Interviewer: A single tryptophan stands out among the tyrosines and charged side chains of this site, on a Sel1 repeat family protein from a Gammaproteobacteria bacterium.

The target is: MQLKALLFLSSISYSLWVTAGLTEREKDDFVYDLSLATQGIMVSQFNTGVNYYLGIGIHRDMEKSVYWHQEASKQGHSKAPFNLALIFARGNEVPKDLKLSMNYLDLAAERGNEEALSFLKQIKENQTDDKELLQSLDELCCPQPLLHQKVYEIEK

The starting minibinder is: MEERFETPEEARARARELVRQALEVLRRERELVAEAGGGAENSPEYQELMEEFYSIADLIVRVMAAA

Co-folded model of the target and the binder:
Amino acid sequence: MQLKALLFLSSISYSLWVTAGLTEREKDDFVYDLSLATQGIMVSQFNTGVNYYLGIGIHRDMEKSVYWHQEASKQGHSKAPFNLALIFARGNEVPKDLKLSMNYLDLAAERGNEEALSFLKQIKENQTDDKELLQSLDELCCPQPLLHQKVYEIEK
Amino acid sequence: MEERFETPEEARARARELVRQALEVLRRERELVAEAGGGAENSPEYQELMEEFYSIADLIVRVMAAA
Repeated sequence: MQLKALLFLSSISYSLWVTAGLTEREKDDFVYDLSLATQGIMVSQFNTGVNYYLGIGIHRDMEKSVYWHQEASKQGHSKAPFNLALIFARGNEVPKDLKLSMNYLDLAAERGNEEALSFLKQIKENQTDDKELLQSLDELCCPQPLLHQKVYEIEK
Repeated sequence: MEERFETPEEARARARELVRQALEVLRRERELVAEAGGGAENSPEYQELMEEFYSIADLIVRVMAAA
């Protein structure tokens, strides 16, 4: 598709898309990621899990976030198990499970996830017990990364 | 509603159909907003479209989990 055609369409409806499009763009992006996720595309399974976690383009739903993060994790995604560790450490809308959280954290570290590696290093250096581990995992999730999520550009 | 599938390919085909339906609901939402302008999101028609969208998204997850 020619860039001129895209720029032309943008200039005609720019103000309409800006004022109403934040939510509409998020829903469109959610459906595109969901479509690819159902086809087994690992990155889109992860993105769909994050969208459910944050309520981007869809209402927030932690059970569905777990489902899609687990699908991405089965395919080797390194950030998906980190997010699963956070979800199970908190127990919001899913049963809290610190042992499962720790297993996912170890898995993320095995796959080179830098946040998981850093957090495990801090735990080992401080010799944290299970209760302090849960609190530390909960604090780690608070500045949730996000955003950078890559709005996937569609060149169709 | 709980659907059963004999193969994972049947579940994926059902999910693809549901994705098309979700895209159509979003297309109808955009038309409604363009026609009504400000305040469209408070209309009963808009609320029905969003309930349909969320319902379709829920069903897609159940379809995939049932495979």

Designer: That tryptophan is the target's Trp68, and the binder approaches the site with two helices. Every structure and change in binding here is predicted, not measured.

Interviewer: What happens with phenylalanine 53 to glutamine in the binder?

Designer: Predicted binding is far weaker. Phe53, on the second helix, lies against the target's Lys27, Phe30 and Val31. The mutant has no reliable docking position, probably because glutamine cannot cover that greasy patch.

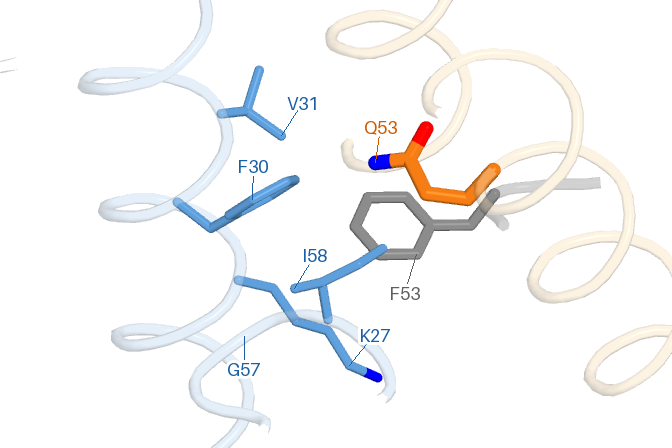
Phenylalanine 53 to glutamine near the target's Lys27, Phe30 and Val31, with the old side chain gray, the new one orange and target residues blue. Dashes in these pictures mark polar contacts in a single prediction; the discussion ignores those that don't recur across predictions.

Interviewer: And phenylalanine 53 to glutamate?

Designer: Predicted affinity falls sharply, and the placement is again uncertain. Glutamate could in principle pair with the target's Lys27, but that seems a poor substitute for the ring.

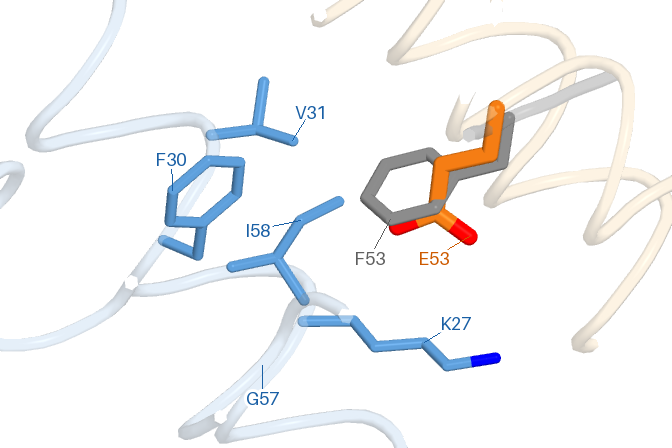
Phenylalanine 53 to glutamate, beside the target's Lys27, Phe30 and Val31.

Interviewer: What about aspartate 58 to asparagine with methionine 64 to isoleucine?

Designer: The pair is predicted to be very harmful. Asp58 forms a salt bridge with the target's Lys64, while Met64 rests on its Thr38, Tyr67 and Trp68. One replacement removes a charge and the other shortens and branches a flexible chain. No dependable complex emerges, and either could be responsible.

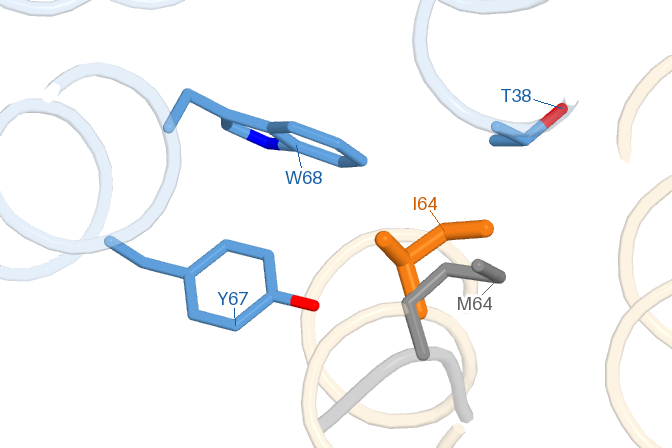
Methionine 64 to isoleucine, laid onto the earlier pose, with the target's Thr38, Tyr67 and Trp68.

Interviewer: How does glutamate 29 to arginine fare?

Designer: The predicted effect is strongly negative. Glu29, on the first helix, sits near the target's like-charged Glu24 but pairs with its Lys27. The mutant cannot be placed with confidence; presumably, losing that pairing outweighs any relief near Glu24.

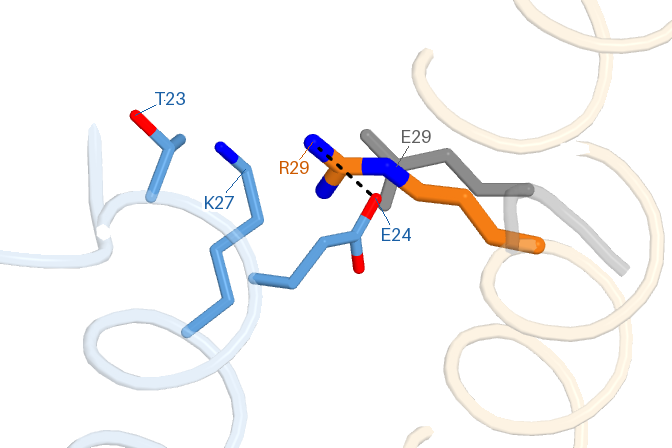
Glutamate 29 to arginine, near the target's Glu24 and Lys27.

Interviewer: Take valine 33 to isoleucine with alanine 67 to glutamine.

Designer: Predicted binding is stronger, so this becomes the running best. Residue 33 only grazes the target's Glu24 before and after, and residue 67, at the binder's tail, makes no lasting contact. The contacts don't explain the gain, and neither replacement can be credited alone.

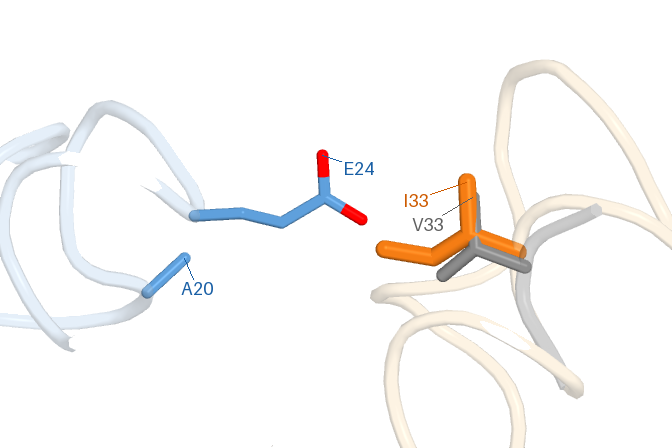
Valine 33 to isoleucine, with the target's Ala20 and Glu24.

Interviewer: What of glutamate 29 to tryptophan with alanine 57 to phenylalanine?

Designer: This mutant is expected to be a much weaker binder, with no trustworthy pose. It gives up the charge that pairs with the target's Lys27. It also puts a ring where little Ala57 skims the target's Phe30, Tyr52 and Ile58, so crowding may contribute.

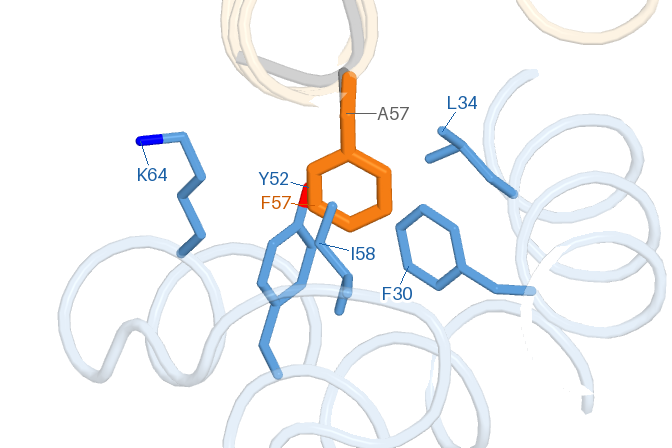
Alanine 57 to phenylalanine, laid onto the earlier pose, near the target's Phe30, Tyr52 and Ile58.

Interviewer: And leucine 26 to arginine?

Designer: Predicted affinity falls. Leu26 leans on the target's Lys27. Arginine still does, and adds salt bridges to Glu24 and Asp28 and a hydrogen bond to the Glu24 backbone, but it brings positive charge beside that lysine. Although the binder's Tyr46 gains hydrogen bonds, its Glu29 and Phe53 lose their hold on Lys27, and its Met64 leaves Trp68. The new contacts apparently cost more than they bring.

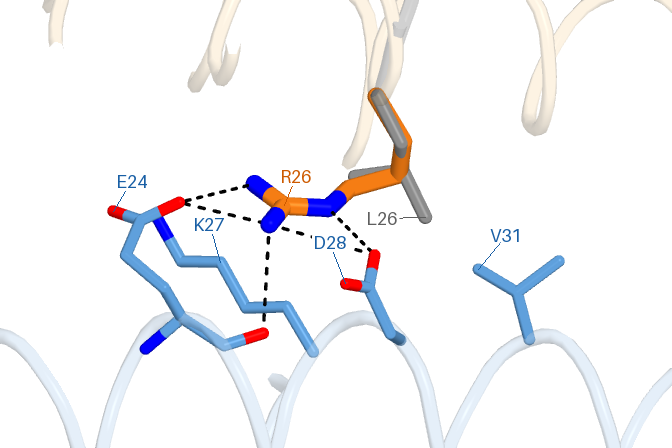
Leucine 26 to arginine, with the old binder laid onto the new pose, among the target's Glu24, Lys27 and Asp28.

Interviewer: What does phenylalanine 53 to tyrosine do?

Designer: It is predicted to be helpful, and joins the running best. The ring stays against the target's Lys27, Val31 and Ile58, though no longer Phe30, and the hydroxyl hydrogen-bonds to the backbone of Gly57. Unlike glutamine or glutamate, tyrosine offers a polar group while keeping the ring, which likely explains the difference.

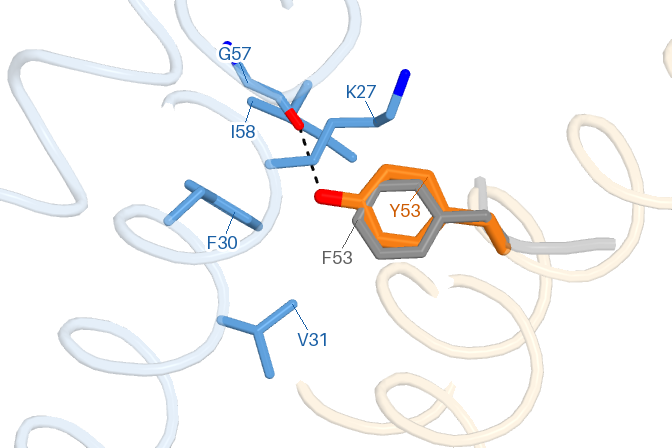
Phenylalanine 53 to tyrosine, with the target's Lys27, Val31, Gly57 and Ile58.

Interviewer: Consider arginine 30 to isoleucine with isoleucine 33 to glycine.

Designer: Predicted binding is much weaker. Ile30 still touches the target's Glu24 but cannot keep arginine's salt bridge to Asp28. Gly33 loses a faint contact with Glu24 and may loosen the first helix. Their shares of the damage can't be separated.

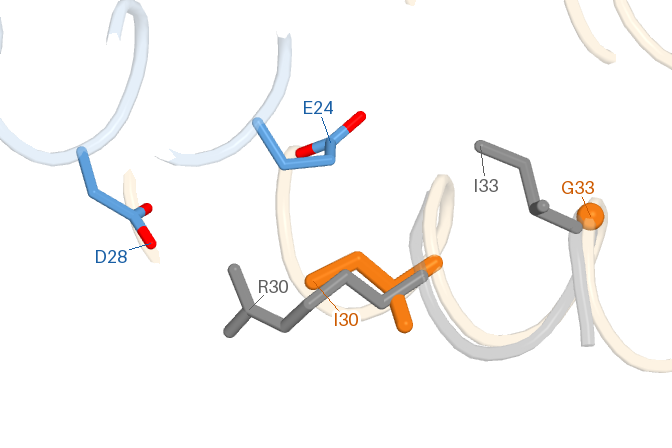
Arginine 30 to isoleucine and isoleucine 33 to glycine, near the target's Glu24 and Asp28.

Interviewer: How about aspartate 58 to serine?

Designer: The predicted effect is heavily negative. Serine hydrogen-bonds to the target's Lys64, where aspartate both touches it and forms a salt bridge. That suggests the charge matters, even with the target's Asp61 nearby, and it fits the earlier mutant carrying asparagine here.

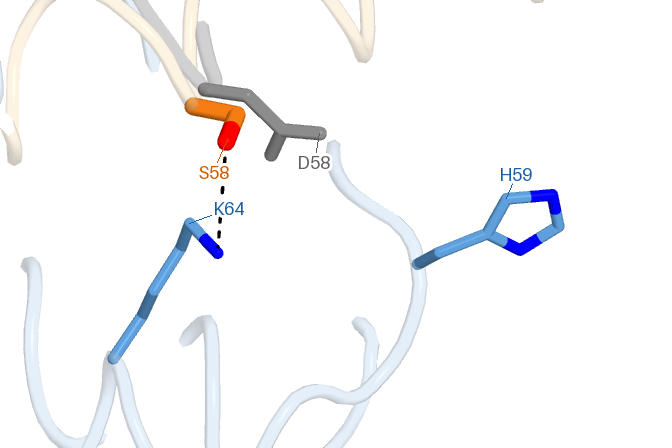
Aspartate 58 to serine, beside the target's His59 and Lys64.

Interviewer: And alanine 65 to valine?

Designer: It is predicted to be harmless, with no clear gain, so alanine stays. Either side chain meets the target's Tyr67. The binder's Val61 loses contact with that ring, perhaps offsetting any benefit from the added bulk.

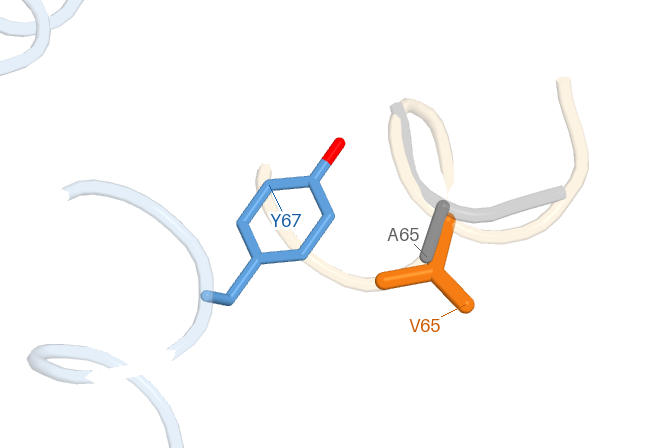
Alanine 65 to valine, against the target's Tyr67.

Interviewer: What comes of tyrosine 46 to leucine with tyrosine 54 to phenylalanine?

Designer: Predicted affinity drops steeply. In the running best, Tyr46 brushes the target's Lys27, and Tyr54 lies on the loop residues Ile58 and His59. In the mutant the binder shifts, and neither new side chain holds a contact. Both hydroxyls and one ring go together, so the cause is unresolved.

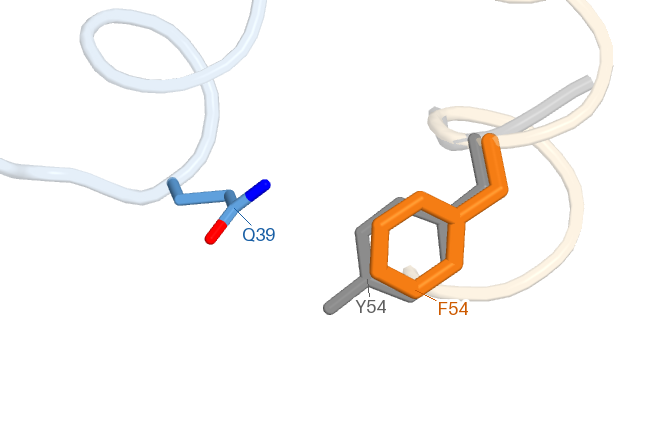
Tyrosine 54 to phenylalanine, with the old binder laid onto the new pose and the target's Gln39 drawn.

Interviewer: What about leucine 23 to isoleucine?

Designer: Predicted binding is essentially unchanged, and leucine is kept. Both sit against the target's Val31, which seems to accept either hydrocarbon shape.

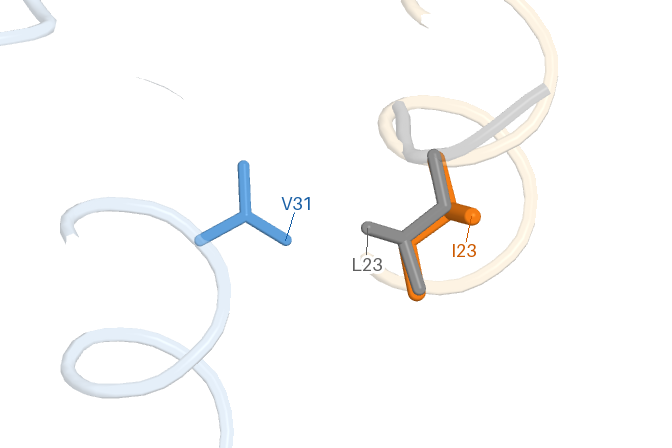
Leucine 23 to isoleucine, against the target's Val31.

Interviewer: And valine 61 to asparagine?

Designer: This mutant is expected to be a stronger binder and becomes the running best. Valine touches the target's Lys64, Tyr67 and Trp68. Asparagine nestles against Tyr52 and Lys64 and hydrogen-bonds to Tyr52 and Trp68. Those aromatic side chains carry polar groups that an amide can satisfy and valine cannot, a plausible source of the gain. The binder's Arg12 and Arg16 also engage the target's Gln39, while its Asp58 and Ala65 lose some packing.

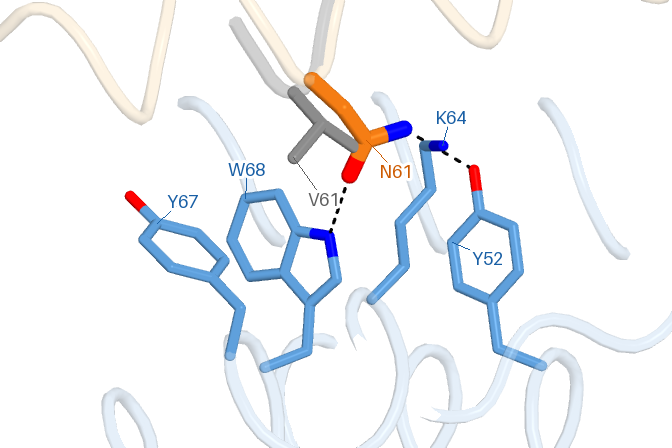
Valine 61 to asparagine, among the target's Tyr52, Lys64, Tyr67 and Trp68.

Interviewer: How does tyrosine 53 to glutamine fare?

Designer: It is predicted to be very harmful. Tyrosine covers the target's Lys27, Val31 and Ile58 and bonds to the Gly57 backbone; with glutamine, no convincing complex forms. Even this improved design appears to need the ring.

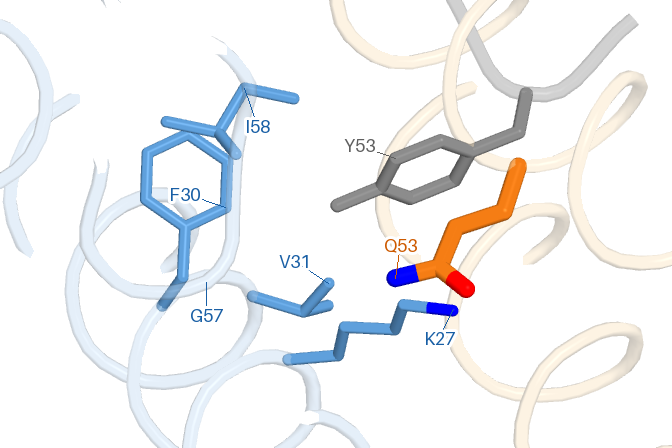
Tyrosine 53 to glutamine, near the target's Lys27, Val31, Gly57 and Ile58.

Interviewer: What about alanine 15 to glycine?

Designer: Predicted binding is far weaker. Alanine's methyl rests on the target's Thr38. Glycine loses that contact, and the binder's Arg16 loses its hydrogen bond to Gln39. The missing methyl may matter both for packing and for keeping the first helix firm.

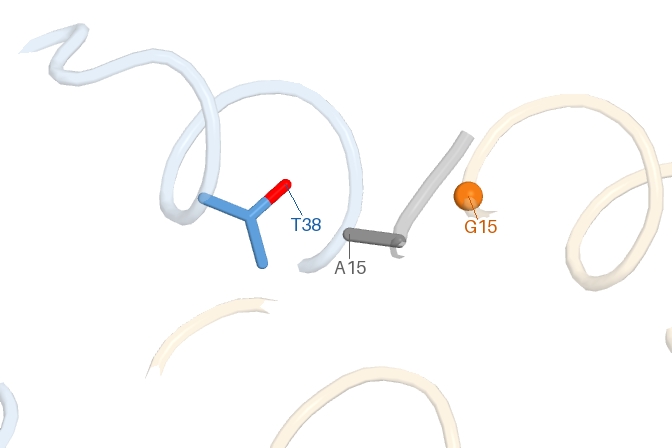
Alanine 15 to glycine, beside the target's Thr38.

Interviewer: And valine 19 to isoleucine?

Designer: The predicted effect is about neutral, so valine remains. Valine touches the target's Ser35, and isoleucine also reaches Val31 and Leu34. But the binder's Arg12 and Arg16 let go of Gln39, which may cancel the extra packing.

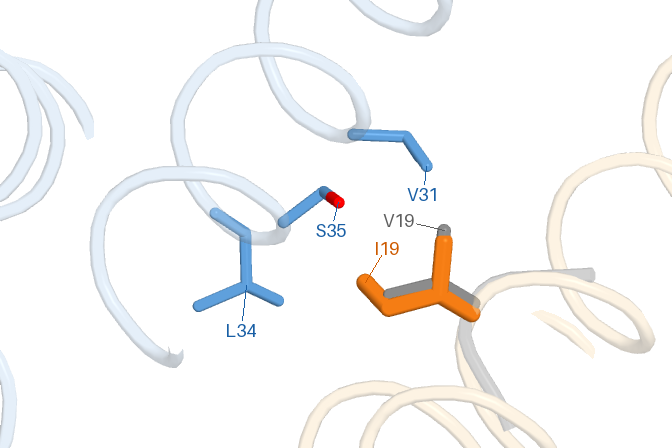
Valine 19 to isoleucine, with the target's Val31, Leu34 and Ser35.

Interviewer: Which design is best overall?

Designer: The one carrying valine 33 to isoleucine, alanine 67 to glutamine, phenylalanine 53 to tyrosine and valine 61 to asparagine. Its predicted binding is far stronger than the starting design's, and its interface is modelled with confidence.

Its sequence is: MEERFETPEEARARARELVRQALEVLRRERELIAEAGGGAENSPEYQELMEEYYSIADLINRVMAAQ

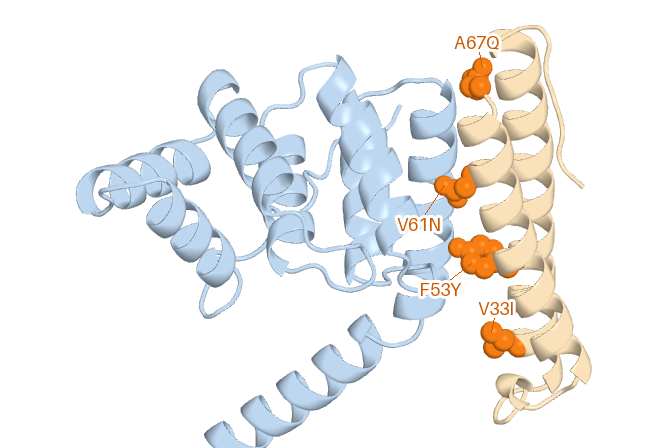
The whole final complex, with the target pale blue, the binder pale orange and side chains that differ from the start as orange spheres.

Interviewer: So what does this target want from a binder?

Designer: The predictions favor an aromatic ring at binder position 53, preferably tyrosine reaching the target's Gly57 backbone, and asparagine at 61, bonding to its Tyr52 and Trp68. They favor acids at 29 and 58, facing the target's Lys27 and Lys64, alanine at 15 against Thr38, and leucine over arginine at 26. Arg30, Tyr54 and Met64 also carry the modelled interface, though each is replaced only alongside another residue. Positions 19, 23 and 65 tolerate modest hydrophobic swaps. The predictions argue against removing the ring at 53, giving up those salt bridges, or putting glycine in the first helix.